Fitting a nanobody to a helical protein surface

A surface built from helices poses a particular chemical problem: most of its backbone hydrogen-bonding groups are already paired, leaving a binder to work mainly with side chains. At this site, those range from small alanines through larger hydrophobic groups to a charged arginine. The target is an Actinomycetes protein described as bacteriocin-protection, YdeI or OmpD-associated, and the sequence shown may be one domain of it.

Target sequence: MNEITARNAAEWEAWLAAHHDTTKEVWIRTAKKHSGIESIRPDEATEVALCFGWIDSHRRRVDETWFLQRYSPRRKGSHWSAANLTLAAQLIAAGRMRPAGLAEFTRAR

Starting nanobody: QVQLQESGGGLVQPGGSLRLSCAASGFTSDDAVESWVRQAPGEGREWVSSIFVDDGDIYYADSVKGRFTIARDNVKNTLYLLMDSLKSDDTAVYYCARLDLETLLRSWGQGTQVTVSS

A model of the two together, with the target as the first chain:
């Protein structure tokens, strides 16, 4: 099981830029909201993942402070929720979508 | 090379309507996304709506859904935003943008001012 930490969106984006096309999954060790620890928030992480054609899935409790959030490439032909299609369109308009994410979005819609 | 020119902005009362236009030229491919993005004074840009040129798929921000309609005339290559039930919160400069899906180059218009004032 690949496990990483990311303090913010930039660290997560750098990891995805390096690994998105060769890695089958990663778990982000994420601090719970009220811990006070700098950690990427799940909504930010999902937004960045979508830019690379990745999606969130399972979450595992670790303890009172930490949990693991799984991210993986979307399966070819997987269904996109209306919310994710709208988020993708927004990210495209903002210039944030990477080629990999755009390719997955184009196939899905 | 790609040219985008917005028009149709103006002063309107709350509850009123406007139609914005964006004439596009100089592109070499219809594999593109055309969008409206707005910016209120002192704020960042806010995505409003997008249309995919090849198949006509349309998306709206929640803040405008049900009030605004995006449309495209594929013969004239002109993008429209039909704005109904305007509110003071809609006051902004409205830009059109075109993203070429083959090259990933994005072009912007110069913007048109919409002011909603009672």
């Amino acid at each position: 099981m690949n496990e990483i930490t990311a303090r913010n969106a930039a660290e997560w984006e750098a990891w995805l830029a390096a690994h998105h096309d060769t890695t089958k999954e990663v778990w982000i060790r994420t601090a719970k909201k009220h811990s006070g620890i700098e950690s990427i928030r799940p909504d930010e992480a999902t937004e960045v993942a979508l830019c690379f054609g990745w999606i969130d899935s399972h979450r595992r409790r670790v303890d009172e402070t930490w949990f693991l959030q799984r991210y993986s490439p979307r399966r070819k032909g997987s269904h996109w929720s209306a919310a994710n299609l709208t988020l993708a369109a927004q990210l495209i308009a903002a210039g944030r979508m990477r080629p990999a994410g755009l390719a997955e979005f184009t196939r899905a819609r | 090379q790609v040219q985008l020119q917005e028009s149709g902005g103006g002063l309107v009362q709350p509850g009123g309507s406007l139609r914005l236009s964006c004439a596009a030229s100089g592109f070499t491919s219809d594999d593109a996304v055309e969008s409206w993005v707005r910016q209120a004074p002192g704020e960042g840009r806010e995505w409003v709506s997008s249309i995919f040129v090849d198949d006509g798929d349309i998306y709206y921000a929640d803040s405008v859904k049900g009030r605004f309609t995006i449309a495209r005339d594929n013969v004239k290559n002109t993008l429209y935003l039909l704005m109904d039930s305007l509110k003071s919160d809609d006051t902004a400069v409205y830009y059109c943008a075109r993203l070429d899906l083959e090259t990933l180059l994005r072009s912007w218009g110069q913007g048109t001012q919409v002011t909603v004032s009672s």

All structures here, and all judgments of whether a change helps, harms or preserves binding, come from computation rather than measurement. Residues are numbered sequentially along each chain, without an antibody numbering scheme.

The starting nanobody is the first working design. Its framework residue W47 lies against target T86, A89, Q90 and A93, its CDR2 loop surrounds target R109, and its CDR3 loop reaches target A93, A94, P99 and L102. Every replacement is in the binder, and each variant is compared with the working design from which it is made.

The first variant combines S50T and D55N in CDR2, and predicted binding is improved. Serine 50 only grazes target A89 and A93, whereas threonine, with its extra methyl group, settles against A89. At binder position 55, a salt bridge to target R109 becomes a neutral hydrogen bond. Binder L99 also gains contact with target L102, and binder R106 shifts a backbone hydrogen bond from target A94 to I92. Closer packing may explain the gain, though neither replacement is tested alone. This becomes the working design.

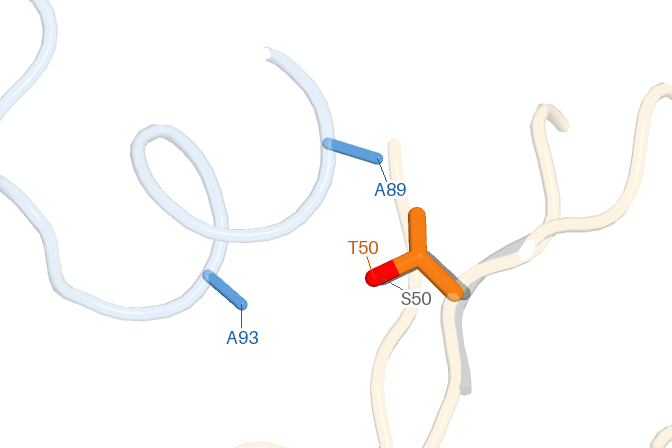
S50T beside target A89 and A93, with the old side chain in gray, the new one in orange and target residues in blue. In every panel, a dashed line is a polar contact in that particular model; the text counts only contacts that most of the models share.

Pairing D57Y with L105K brings a large predicted loss. Beforehand, binder D57 just brushes target R109, and binder L105 has no stable partner. The variant cannot be placed reliably on the target, and those sparse contacts do not explain why.

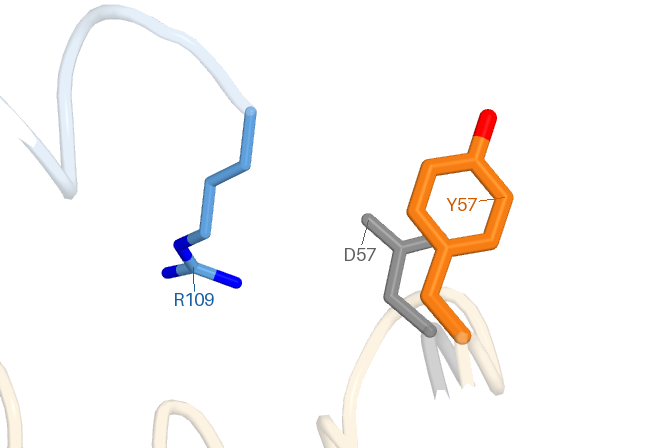
D57Y next to target R109.

With T50F and L101Y, the modelled interface deteriorates sharply. Binder T50 had rested on target A89, while binder L101 skimmed target L102, T106 and R109. No dependable arrangement emerges for the variant, so crowding by the new aromatic rings is only a possibility.

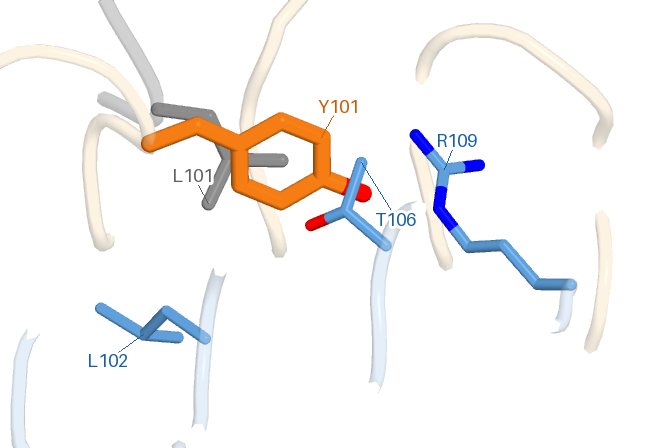
L101Y near target L102, T106 and R109, with the variant laid onto the earlier design's pose.

A variant carrying T50S and R106W is less likely to bind, by the model. Binder R106 hydrogen-bonds to the backbone of target I92 and A93 and lies against G95. A helix ends here, and exposed carbonyl oxygens at such ends suit arginine well. Tryptophan touches I92 and A93 without making those bonds, while serine loosens the contact with target A89. Either could contribute.

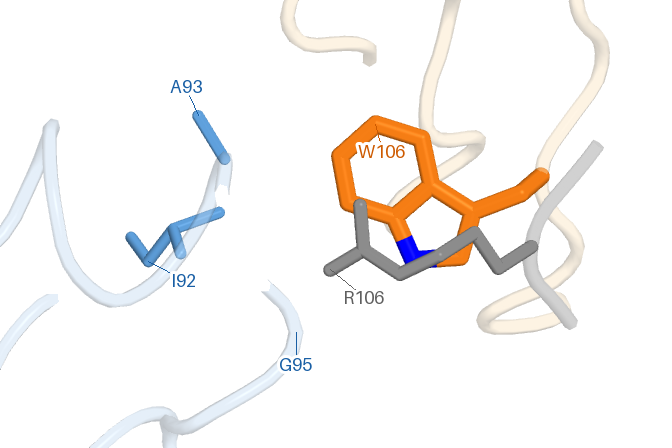
R106W with target I92, A93 and G95.

Together, D57W and R106V are predicted to impair binding severely. The model finds no trustworthy placement, so the new contacts are unknown. Valine's side chain cannot donate the hydrogen bonds that arginine gives the target backbone, which is a plausible cause, although the bulky tryptophan near target R109 may also matter.

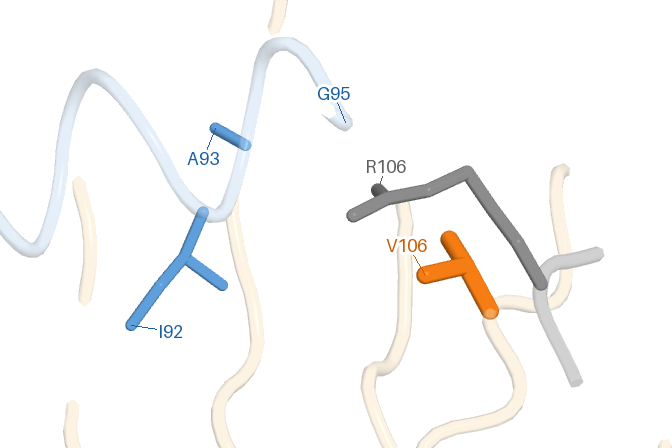
R106V alongside target I92, A93 and G95.

When T50S accompanies L104F, predicted binding is reduced. Phenylalanine sits against target P99 and L102, which leucine had scarcely reached. However, serine withdraws from target A89, and binder L99 loses its contact with target L102. Added packing in one place apparently fails to repay losses in others.

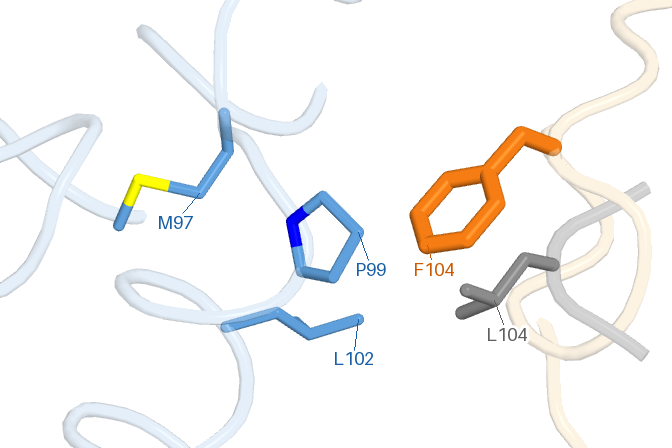
L104F near target M97, P99 and L102.

The replacements S35T and L104G leave predicted binding essentially unchanged. In CDR1, threonine makes firmer contact with target A93 than serine did, while glycine in CDR3 gives up a faint touch on target P99 and L102. Nearby contacts are traded: binder F52 and L99 gain target I92, for example, as binder T50 loses target A89. The shifts may cancel, and the working design stays as it is.

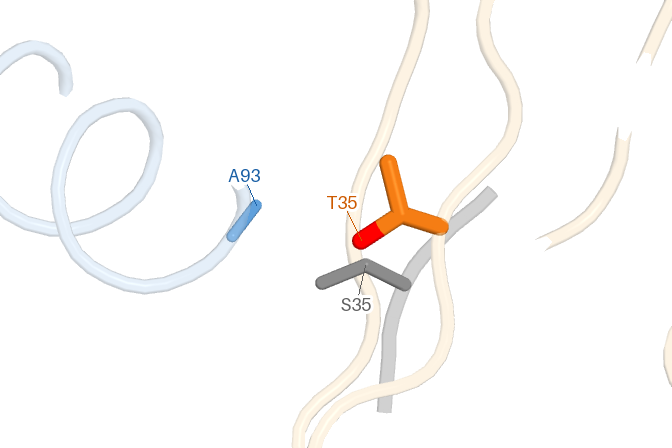
S35T beside target A93.

Next come F52Y and Y59N, which make the nanobody far less likely to bind, by the model. In the working design, binder F52 lies against target F105 and R109, and binder Y59 covers target L85, T86 and A89. The variant's position is too uncertain to read contacts from. Adding a hydroxyl to one ring and exchanging the other for a short amide could each disturb this largely nonpolar packing.

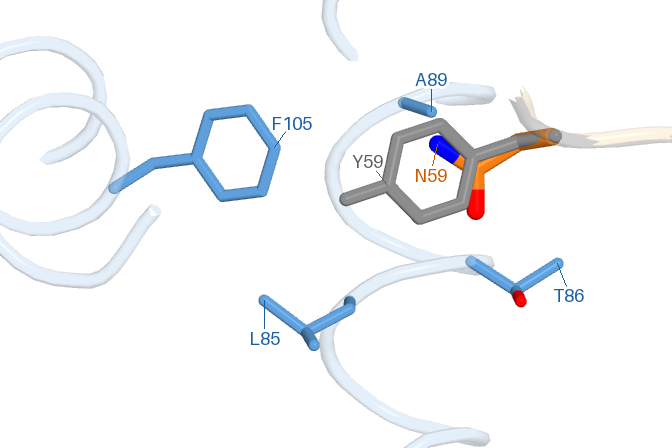
Y59N with target L85, T86, A89 and F105, the variant superimposed on the earlier design's pose.

Combining F52W with R106T gives a large predicted loss. Tryptophan keeps target F105 and reaches I92 and T106, but leaves R109. Threonine at binder position 106 makes no lasting contact, so the hydrogen bonds to the helix end disappear. It is polar, but probably too short to stand in for arginine.

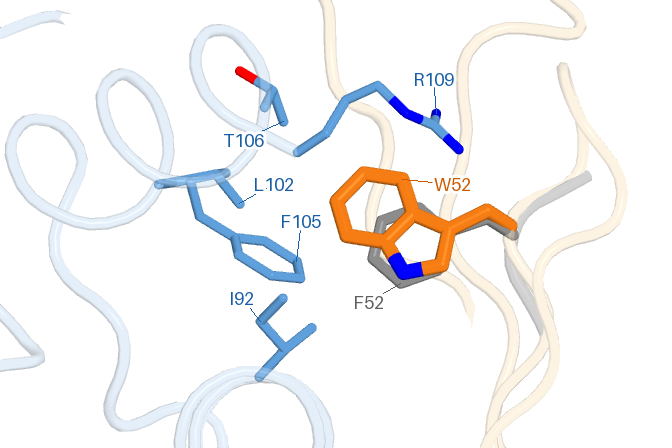
F52W among target I92, L102, F105, T106 and R109.

The modelled interface deteriorates with Y59K and L104W. Lysine touches target L85, T86 and A89, as tyrosine did, and tryptophan spreads over target P99, L102 and A103. Despite further packing gains, binder N55 loses its hydrogen bond to target R109. A flexible, charged chain may cover this surface less well than a ring, even when it has the same neighbours.

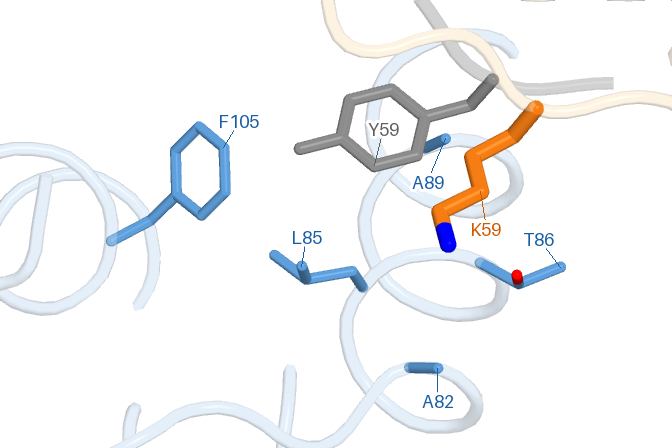
Y59K beside target A82, L85, T86, A89 and F105.

For N55W with R106T, predicted binding is reduced. Tryptophan exchanges asparagine's hydrogen bond to target R109 for packing against target T106 and R109. Threonine again fails to engage the helix end, and binder L99 slips off target L102. The added nonpolar contact seems insufficient to offset these losses.

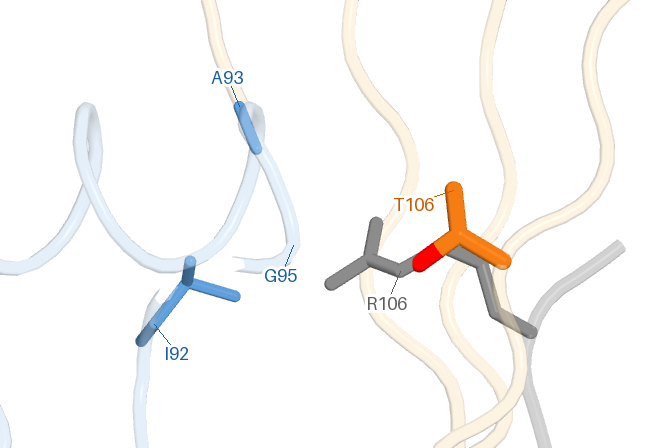
R106T with target I92, A93 and G95.

Introducing Y59V and R106V is predicted to impair binding greatly. Valine 59 retains target L85 and T86 but no longer reaches A89, and valine 106 finds no stable partner. Binder F52 and D57 now touch target L85, which suggests some rearrangement, but nothing replaces the arginine's bonds to the target backbone.

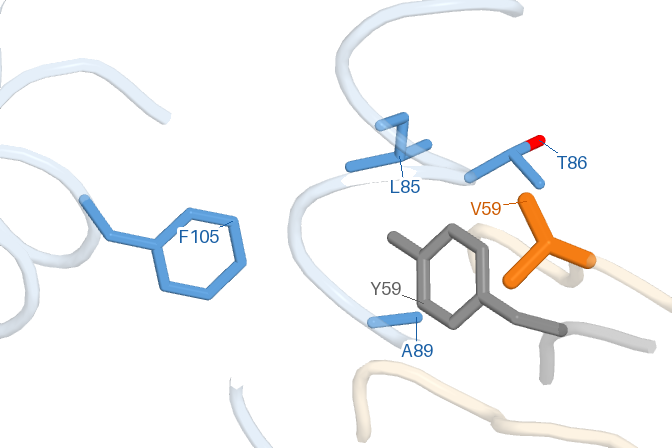
Y59V near target L85, T86, A89 and F105.

With D54P and D57Y, the modelled interface improves. Proline gives up aspartate's salt bridge to target R109, and binder N55 loses its hydrogen bond to the same residue. In return, tyrosine 57 lies against R109, which aspartate only grazed, and binder Y59 gains a hydrogen bond to it. Aromatic rings often pair well with arginine's flat, charged head, and proline may stiffen the loop. Since D57Y fared badly alongside L105K, its effect may depend on its surroundings. Both replacements join the working design.

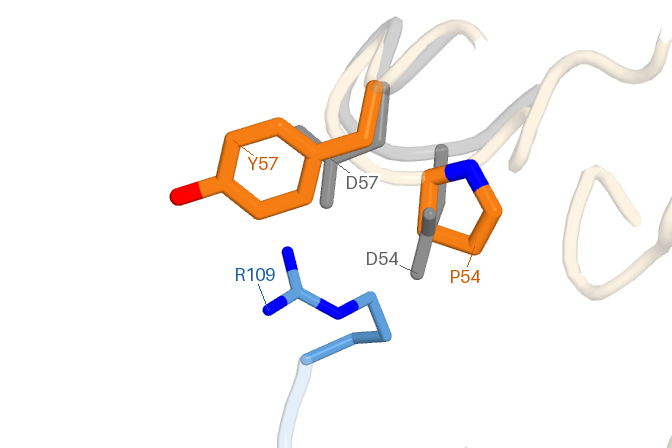
D57Y and D54P around target R109.

A large predicted loss follows N55Q and L99I. Glutamine loses the faint contact that asparagine had with target R109, and isoleucine touches target I92, whereas leucine touched L102. Branching closer to the backbone may alter the shape of CDR3, but these modest contact changes do not readily explain so large an effect.

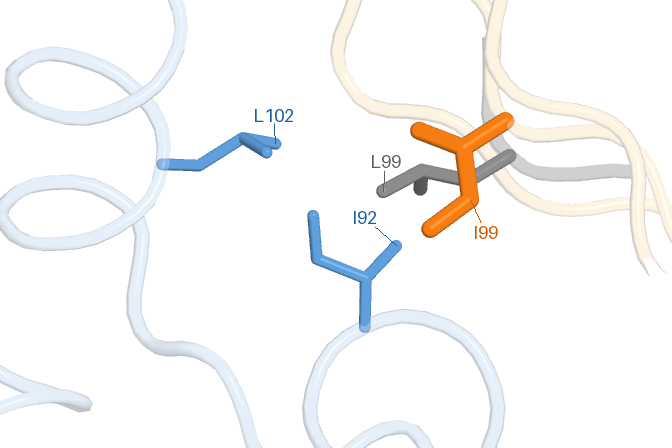
L99I with target I92 and L102.

Predicted binding is much reduced by V33T with F52V. Threonine keeps valine's contact with target I92, though it brings a hydroxyl to a hydrophobic neighbour. Valine 52 still meets target F105 but misses R109, and binder Y59 loses its hydrogen bond to that arginine. The phenylalanine ring may help hold R109 in position.

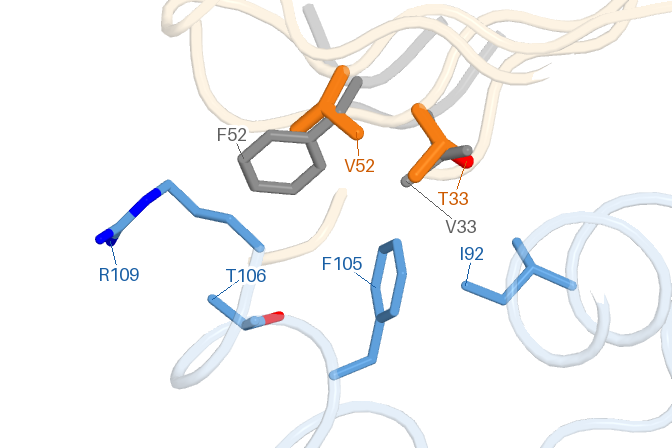
F52V and V33T near target I92, F105, T106 and R109.

The combination of T50S, F52L and L105T is far less likely to bind, by the model. No reliable complex is obtained. Binder L105 had no persistent contact, whereas binder T50 met target A89 and binder F52 met target F105 and R109. Trimming those packed side chains is a reasonable, unconfirmed explanation.

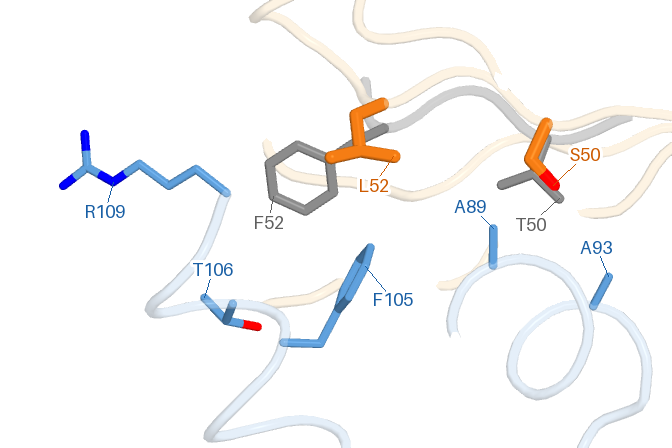
F52L and T50S with target A89, A93, F105, T106 and R109.

Making N55D, I58K and L105K together yields a predicted gain. Aspartate 55 restores the starting salt bridge to target R109, which asparagine now hardly reached. Neither lysine has a stable contact with the target. The salt bridge is the most direct explanation, but indirect effects of the lysines cannot be separated from it. All three replacements are carried forward.

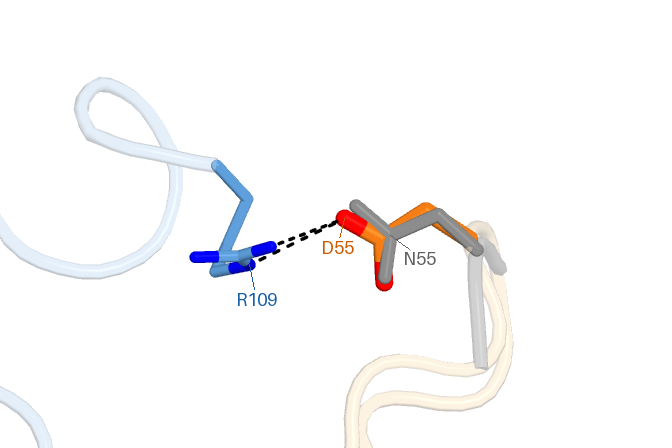
N55D next to target R109.

With F52I and R106Y, the modelled interface deteriorates markedly. Isoleucine keeps target F105 but loses R109, while binder Y59 loses both its packing on F105 and its hydrogen bond to R109, echoing the variant with F52V. Tyrosine 106 bonds to the backbone of target I92 but not A93, reproducing only part of the arginine's role.

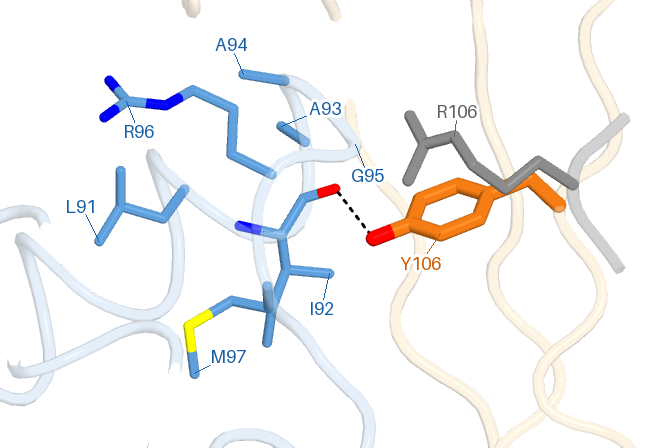
R106Y beside the target segment from L91 to M97.

The best design overall is therefore the working design that emerges from N55D, I58K and L105K. It differs from the start by S50T, D54P, D57Y, I58K and L105K, with position 55 back at aspartate. Its predicted binding is greatly improved over the start, and its interface is modelled with confidence. It contains both D57Y and L105K, the pair that gave a large predicted loss in an earlier background.

Final nanobody: QVQLQESGGGLVQPGGSLRLSCAASGFTSDDAVESWVRQAPGEGREWVSTIFVPDGYKYYADSVKGRFTIARDNVKNTLYLLMDSLKSDDTAVYYCARLDLETLKRSWGQGTQVTVSS

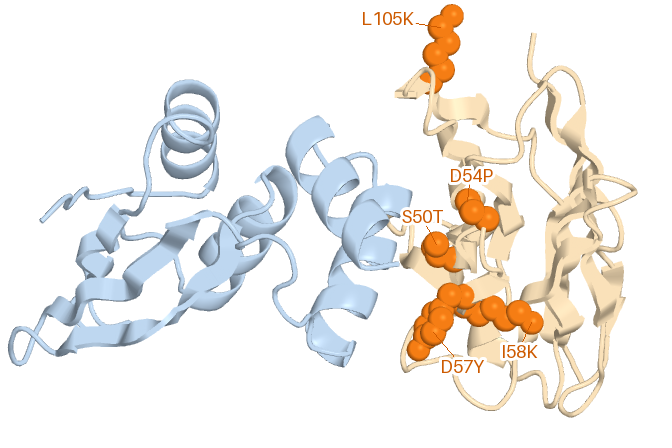
The final complex, with the target in pale blue, the binder in pale orange and side chains that differ from the start as orange spheres.

The predictions favor a binder with a closely packed, mostly nonpolar centre and polar anchors on either side. In the centre, binder V33, S35, W47 and T50 cover the target helix around A89, I92 and A93, with threonine apparently a good size at position 50. Binder L99 and L104 extend the packing to target L102 and P99. On one side, binder R106 supplies a long hydrogen-bond donor for the backbone at the helix end. On the other, target R109 is best served by the rings of binder F52 and Y57, a hydrogen bond from Y59 and a salt bridge from D55. Binder F52 and Y59 also cover target F105.

The predictions disfavor replacing binder F52, Y59 or R106, even with related side chains, and show no net benefit from larger rings at position 104. Each of those changes comes with another replacement, so the evidence lies in the recurring pattern. What they favor is keeping the arginine at the helix end, preserving the snug central packing, and surrounding the target's arginine with aromatic rings and a well-placed acid.